The target was a DUF2249 domain-containing protein from Dokdonella sp., or possibly one domain of it: MIAVVMRDPAHAVSTPCEADEIDLRNLLAPEPLMRTLGLARQLPQGGGFTVLTPRWPHPLLAALTELGLRHHGQLLADGSARIRIERPLATFLPG

The starting binder was a nanobody: EVQLVESGGGLVQAGGSLRLSCVASGINARLDLAAWYRQPPGNERDWVATIFIKITFYADSVKGRFTVSRDNAKNTLYLQMNSLEPEDTATYYCWDYDRKIWGQGTLVTVSS

Structure prediction before any mutation:
Amino acid sequence: MIAVVMRDPAHAVSTPCEADEIDLRNLLAPEPLMRTLGLARQLPQGGGFTVLTPRWPHPLLAALTELGLRHHGQLLADGSARIRIERPLATFLPG
Amino acid sequence: EVQLVESGGGLVQAGGSLRLSCVASGINARLDLAAWYRQPPGNERDWVATIFIKITFYADSVKGRFTVSRDNAKNTLYLQMNSLEPEDTATYYCWDYDRKIWGQGTLVTVSS
């Protein structure tokens, strides 16, 4: 038997947010962008964090690449995204 | 304390251009993550554009017409507005994300 669960279109089906993840899915533009950039620029070498955004954040991902940050995104079933963001270790980079 | 002062607003005909400035003054008044918002008459404040370092972001309604930039030596944020339309009529505010402060606003009126 298929356990088909009908979900509320306003994110009732939203993937649970883990305790160490930052859930920005209920925020309007530009808050997911502004908050993610605020955190990303403060990352120490080797540091990282995960955000959940209301949708796939094309401009944010481009900005993270330009900042030299690694990012890996997962599109979620409700159209939102889980994005892991990391500052690489500086084994060959100046200070 | 840091204060933000917008200027450059005024009356302009549709299709025209206008350049807004936001000067940050005070000790360590460097703008880092900064944005322009606007509040049309009788409406809520809407996001317009964000700048971080050299990276810029725009609301869909202004993309291609507006350009945000800054001059770090002058602690000044700019908004170049081209191809203005009556719906661009609003009070324009700059926002400093780190300090959570707004400027006083500058009124832009676009006549048809």

The site was a largely nonpolar helical surface formed by target Leu33, Met34, Leu37, Pro59, Ala63 and Leu67, with charged Glu31, Arg41 and Glu66 and a loop carrying Ala29 and Pro30. Numbering runs sequentially along each chain, without an antibody scheme. All structures and binding effects here were predicted from computer models, not measured.

Initially, the binder's CDR2 loop laid Thr50, Phe52, Ile55 and Phe57 against the helices, joined by its Leu33 (CDR1) and Tyr97 (CDR3). Its framework Tyr37 and Trp47 met the target loop, while Asp32 and Asp98 formed salt bridges with target Arg41. Each mutant was made from, and compared with, the working design, meaning the best so far.

Under the first binder edits, Leu33 to Lys, Ile53 to Glu, Ile55 to Leu and Tyr97 to His, predicted affinity went up. The pose shifted, and Glu53 replaced both aspartates as the partner of target Arg41. Leu55 moved from target Ala63 and Glu66 to Leu67, Lys33 kept only Met34, and His97 stayed on Met34. No edit could be credited alone, and all four entered the working design.

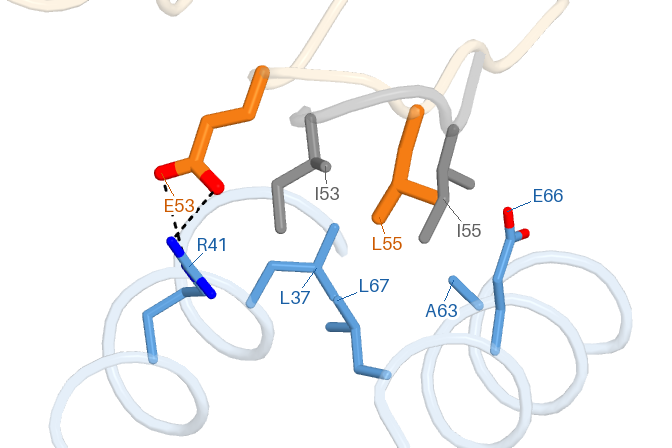
Ile55 to Leu and Ile53 to Glu near target Arg41, Ala63 and Leu67, with old side chains gray, new ones orange and target residues blue. Throughout, dashed lines are the polar contacts of just the one model drawn; some don't hold up in repeat predictions, and the text doesn't count them.

Phe52 to Asn, set against the working design, was predicted to bind more weakly. The ring had covered target Met34, Leu37 and Arg41, whereas Asn kept Met34 and hydrogen-bonded to Arg41. That bond apparently did not repay the lost nonpolar packing.

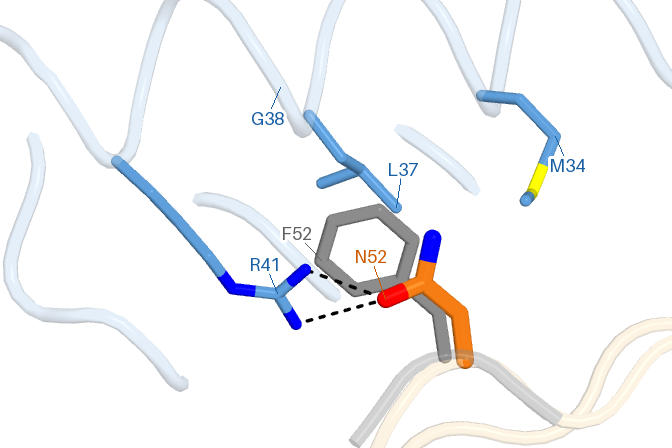
Phe52 to Asn beside target Met34, Leu37 and Arg41.

Phe52 to Tyr, Glu53 to Leu, Leu55 to Tyr and Phe57 to Met together amounted to a large downgrade in predicted binding. The mutant altered two packed rings and removed the acid paired with target Arg41, but it had no reliable pose from which to separate these effects.

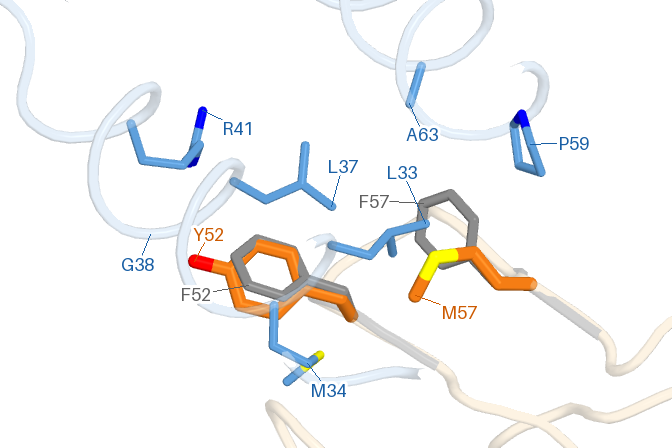
Phe52 to Tyr and Phe57 to Met, overlaid on the earlier pose near target Leu33, Leu37 and Arg41.

Phe57 to Tyr alone was expected to lower affinity sharply. Phe57 had nestled among target Leu33, Leu37, Pro59 and Ala63. With Tyr the placement became uncertain, perhaps because this nonpolar pocket offered the hydroxyl neither room nor a partner.

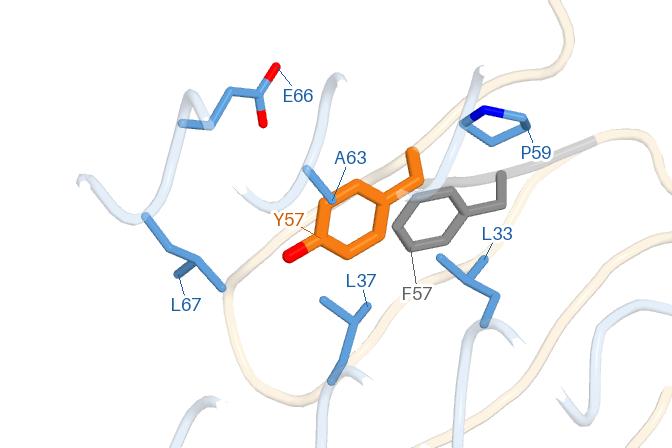
Phe57 to Tyr near target Leu33, Leu37, Pro59 and Ala63.

Phe57 to Ile, by prediction, made binding much weaker. Ile still reached target Leu37, Pro59 and Ala63 but lost Leu33, which binder Trp47 picked up as the pose shifted. Being hydrophobic seemed insufficient here without the ring's size and flat shape.

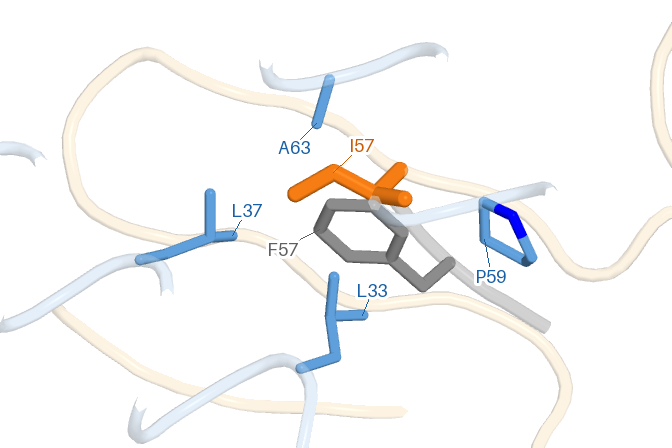
Phe57 to Ile among target Leu33, Leu37, Pro59 and Ala63.

The mutant with Leu55 to Lys and Phe57 to Met compared far worse in the models. It put a charge where Leu had touched target Leu67 and a flexible chain where the ring had been. Either might have hurt, and no dependable pose emerged.

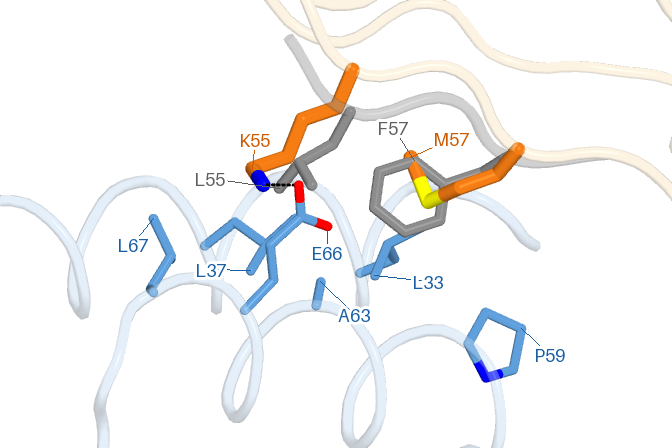
Phe57 to Met and Leu55 to Lys near target Leu37, Ala63 and Leu67.

Under Lys33 to Phe and Lys54 to His, computed affinity rose. Phe33 added target Arg41 to the Met34 contact, while His54 grazed Glu66 and Leu67, where Lys had held no lasting contact. Binder Asp98 recovered its salt bridge as Glu53 loosened from Arg41. Removing positive charge near that arginine may have helped, although the edits were not separated. Both joined the working design.

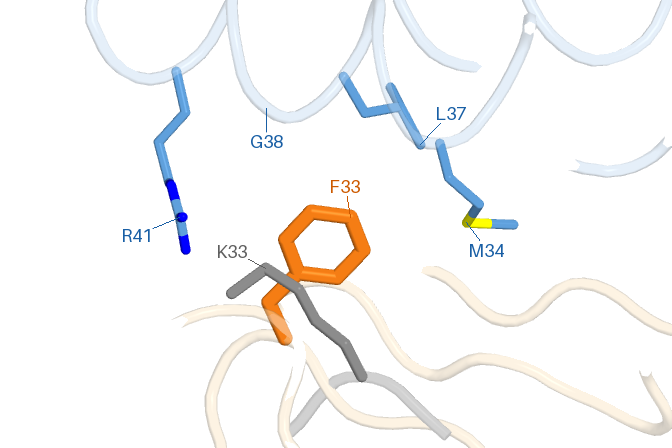
Lys33 to Phe beside target Met34, Leu37 and Arg41.

Phe52 to Trp, Glu53 to Pro, Leu55 to Phe and Phe57 to Asn gave far weaker predicted binding than the working design. The old side chains had spanned the helices from target Leu33 to Leu67. No trustworthy pose survived, so crowding, a stiffened loop and the lost ring at 57 all remained possible causes.

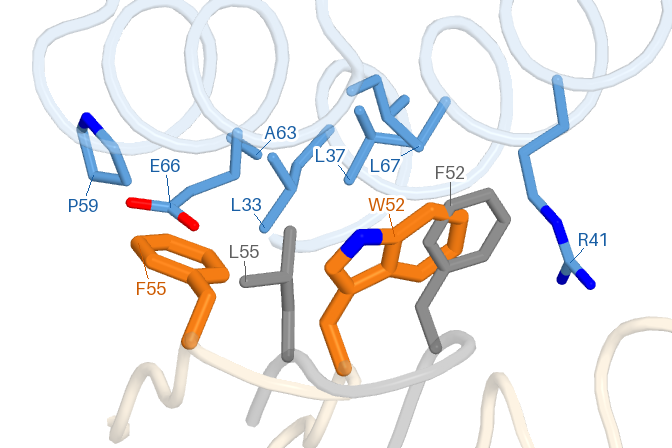
Phe52 to Trp and Leu55 to Phe near target Leu37, Arg41 and Leu67.

Phe33 to Tyr, Thr50 to Lys, Phe52 to Leu and Phe57 to Tyr counted as a steep predicted downgrade, and the mutant could not be placed reliably. Lys brought charge to a position that had packed against target Met34, but Tyr57 had already been damaging alone.

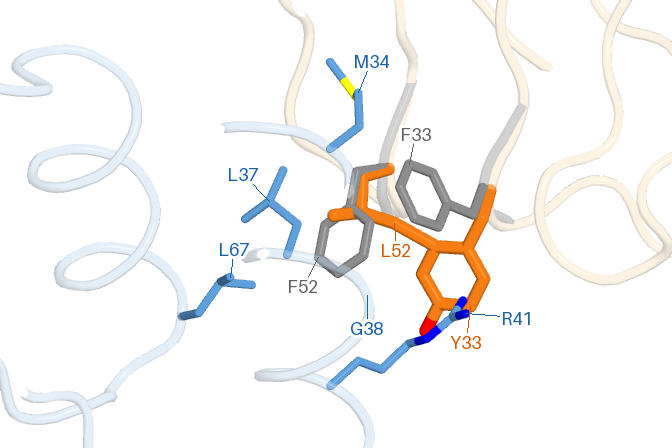
Phe33 to Tyr and Phe52 to Leu, overlaid on the earlier pose near target Met34, Leu37 and Arg41.

Asn28 to Ile with Phe33 to Asn was expected to leave affinity about intact. Position 28 stayed clear of the target. Asn33 gave up Arg41 but packed against Met34 and hydrogen-bonded to its backbone, while binder His97 gained a hydrogen bond to target Glu31. Polar contacts apparently could stand in for this ring. The working design kept Asn28 and Phe33.

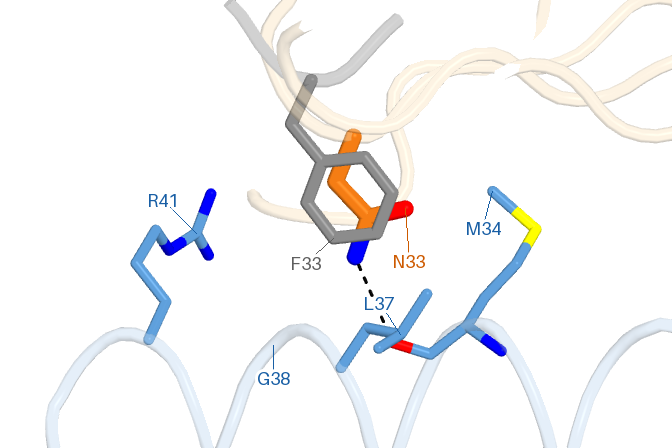
Phe33 to Asn beside target Met34 and Arg41.

Thr50 to Val, Phe52 to Glu, Leu55 to Phe and Phe57 to Asn would, on the prediction, make binding much weaker. Both rings that had covered target Leu37 became polar side chains, a plausible cause, though without a settled pose no edit could be judged individually.

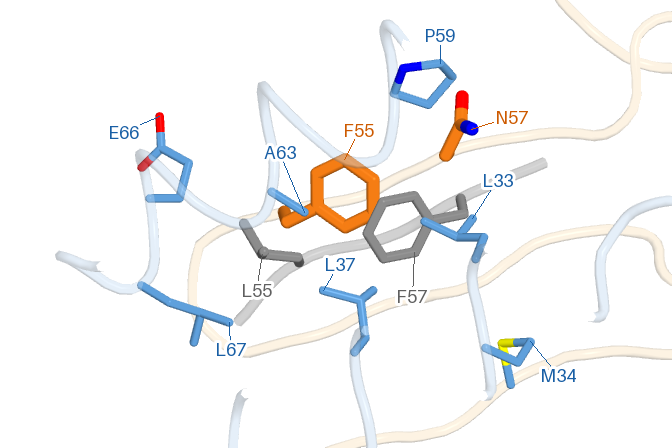
Leu55 to Phe and Phe57 to Asn near target Leu33, Leu37 and Ala63.

Phe57 to Tyr, now on the updated working design, again came out far worse computationally. This time the model showed Tyr57 touching target Leu33 and Met34, having left Leu37 and Ala63, while binder Leu55 lost target Leu67. This fitted the idea that the pocket would not accommodate a hydroxyl.

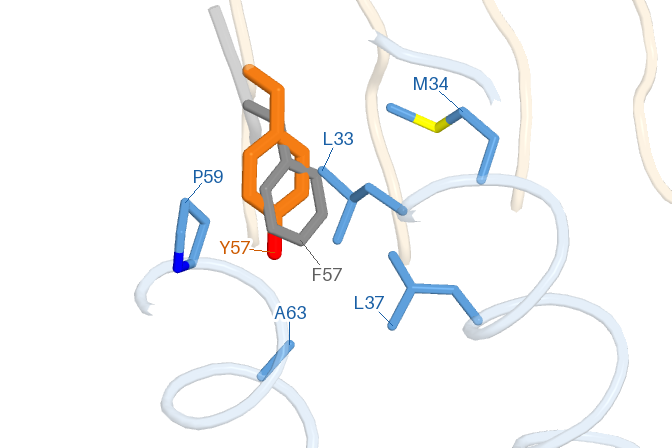
Phe57 to Tyr near target Leu33, Met34, Leu37 and Ala63.

Under Asn28 to Gly, Phe33 to Thr, Phe52 to Pro and Leu55 to Met, predicted affinity fell steeply. Gly28 made no steady contact, and Met55 preserved Leu's partners. However, Thr33 only brushed target Met34 and Arg41, and Pro52 touched Met34 and Leu37 but lost Arg41 and Leu67. Shrinking both rings probably left too little surface covered.

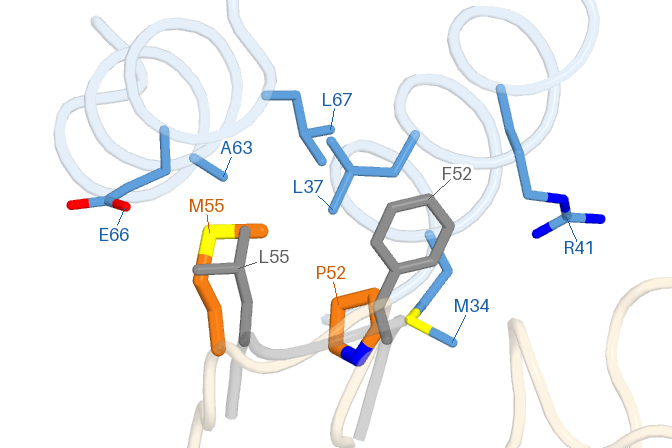
Leu55 to Met and Phe52 to Pro near target Leu37, Arg41 and Leu67.

Glu53 to Gln was roughly equivalent to the working design in predicted binding. Both side chains merely skimmed target Arg41 and Leu67, so the charge seemed dispensable by this stage. Glu53 stayed.

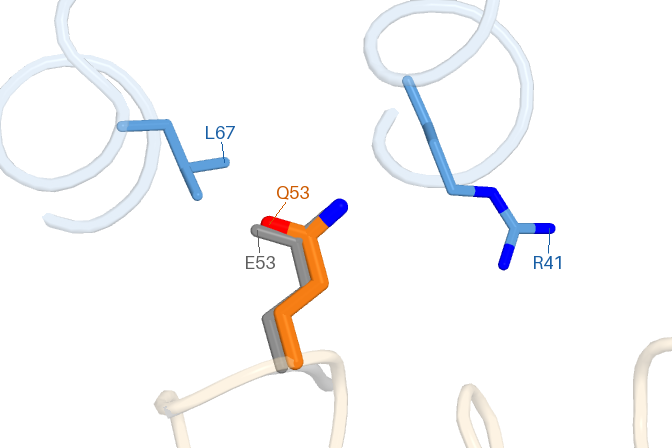
Glu53 to Gln beside target Arg41 and Leu67.

Phe52 to Leu, Leu55 to Lys, Phe57 to Glu and Asp98 to Glu added up to a major downgrade in modelled binding. Two charges replaced side chains that had packed on the helices, and the acid paired with target Arg41 grew longer. The pose was unresolved, although burying charge in a nonpolar patch is generally costly.

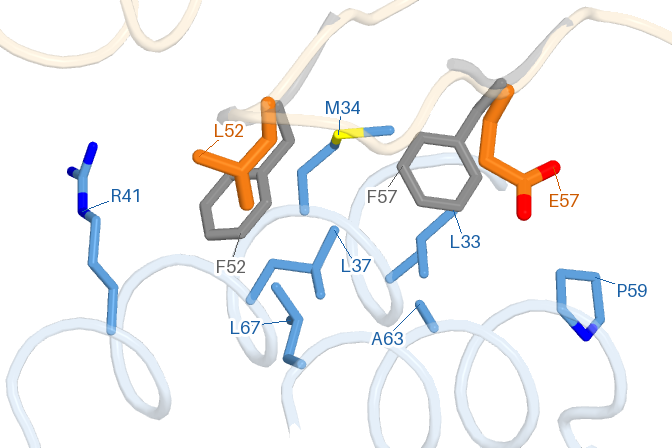
Phe52 to Leu and Phe57 to Glu, overlaid on the earlier pose near target Leu33, Leu37 and Leu67.

Thr50 to Val by itself was expected to raise affinity. Val kept target Met34 and added Pro30, while binder Phe33 gained target Leu37 and binder Trp47 regained Ala29. Exchanging a hydroxyl for a methyl preserved the branched shape and probably suited these nonpolar neighbors better. Val50 entered the working design.

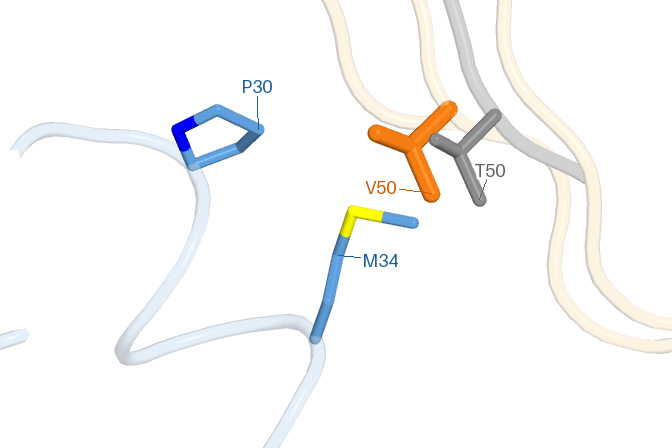
Thr50 to Val beside target Pro30 and Met34.

Phe33 to Tyr, Glu53 to Pro, Phe57 to Met and His97 to Tyr were predicted to make binding far weaker. No convincing pose was found. Two edits touched the packing around target Met34, but the loss of Phe57, shared with other unplaced mutants, was a natural suspect.

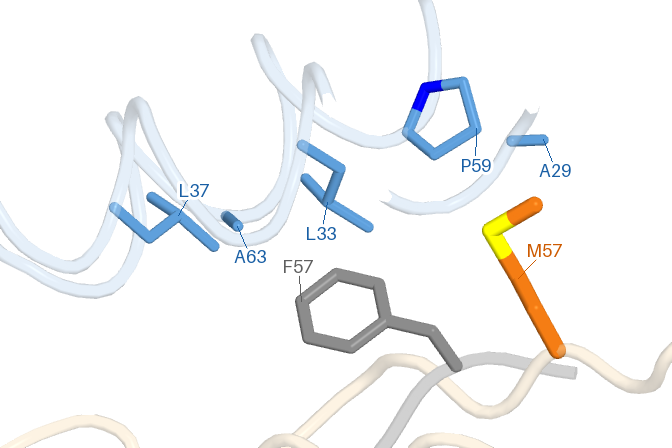
Phe57 to Met near target Leu33, Leu37, Pro59 and Ala63.

Phe33 to Lys fared much worse than the working design in the prediction. Phe had packed on target Met34 and Leu37, whereas Lys hardly reached Met34. Binder Glu53 paired with target Arg41 again, but Phe52 lost Leu67 and Leu55 lost Ala63 and Glu66. Lys seemed to supply neither the ring's packing nor Asn's hydrogen bond, and it brought positive charge near Arg41.

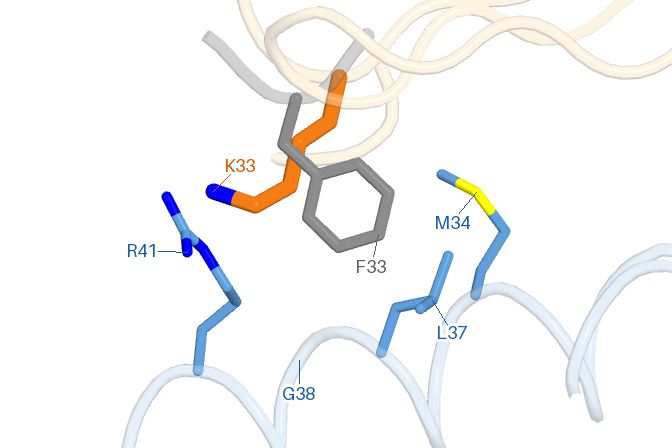
Phe33 to Lys near target Met34, Leu37 and Arg41.

The best design overall was the Thr50 to Val mutant, with a confidently modelled interface and far better predicted binding than the start: EVQLVESGGGLVQAGGSLRLSCVASGINARLDFAAWYRQPPGNERDWVAVIFEHLTFYADSVKGRFTVSRDNAKNTLYLQMNSLEPEDTATYYCWDHDRKIWGQGTLVTVSS

It carried Leu33 to Phe, Thr50 to Val, Ile53 to Glu, Lys54 to His, Ile55 to Leu and Tyr97 to His.

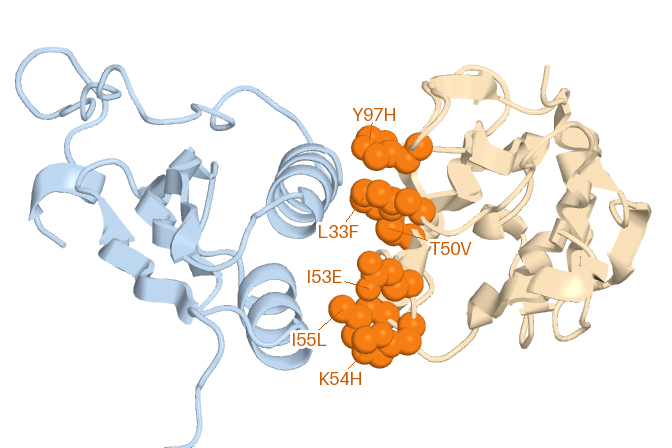
The final complex, with the target pale blue, the binder pale orange and side chains that differ from the start as orange spheres.

For this target, the predictions favored close nonpolar packing along the helices. They most clearly wanted binder Phe57 among target Leu33, Leu37, Pro59 and Ala63, where even Tyr or Ile was costly, and binder Phe52 across Leu37, Arg41 and Leu67. They preferred Val to Thr at binder position 50, against target Pro30 and Met34. Position 33 was served by Phe on Met34 and Leu37, or in one mutant by a hydrogen-bonding Asn, while position 53 tolerated Glu or Gln.

The binder's Leu55 on Ala63, Glu66 and Leu67, Trp47 on the loop, His97 on Met34 and Asp98 paired with Arg41 completed the interface, although none was tested alone. The predictions argued against replacing either CDR2 phenylalanine, placing Lys at binder position 33, or giving up nonpolar packing for a polar contact with target Arg41.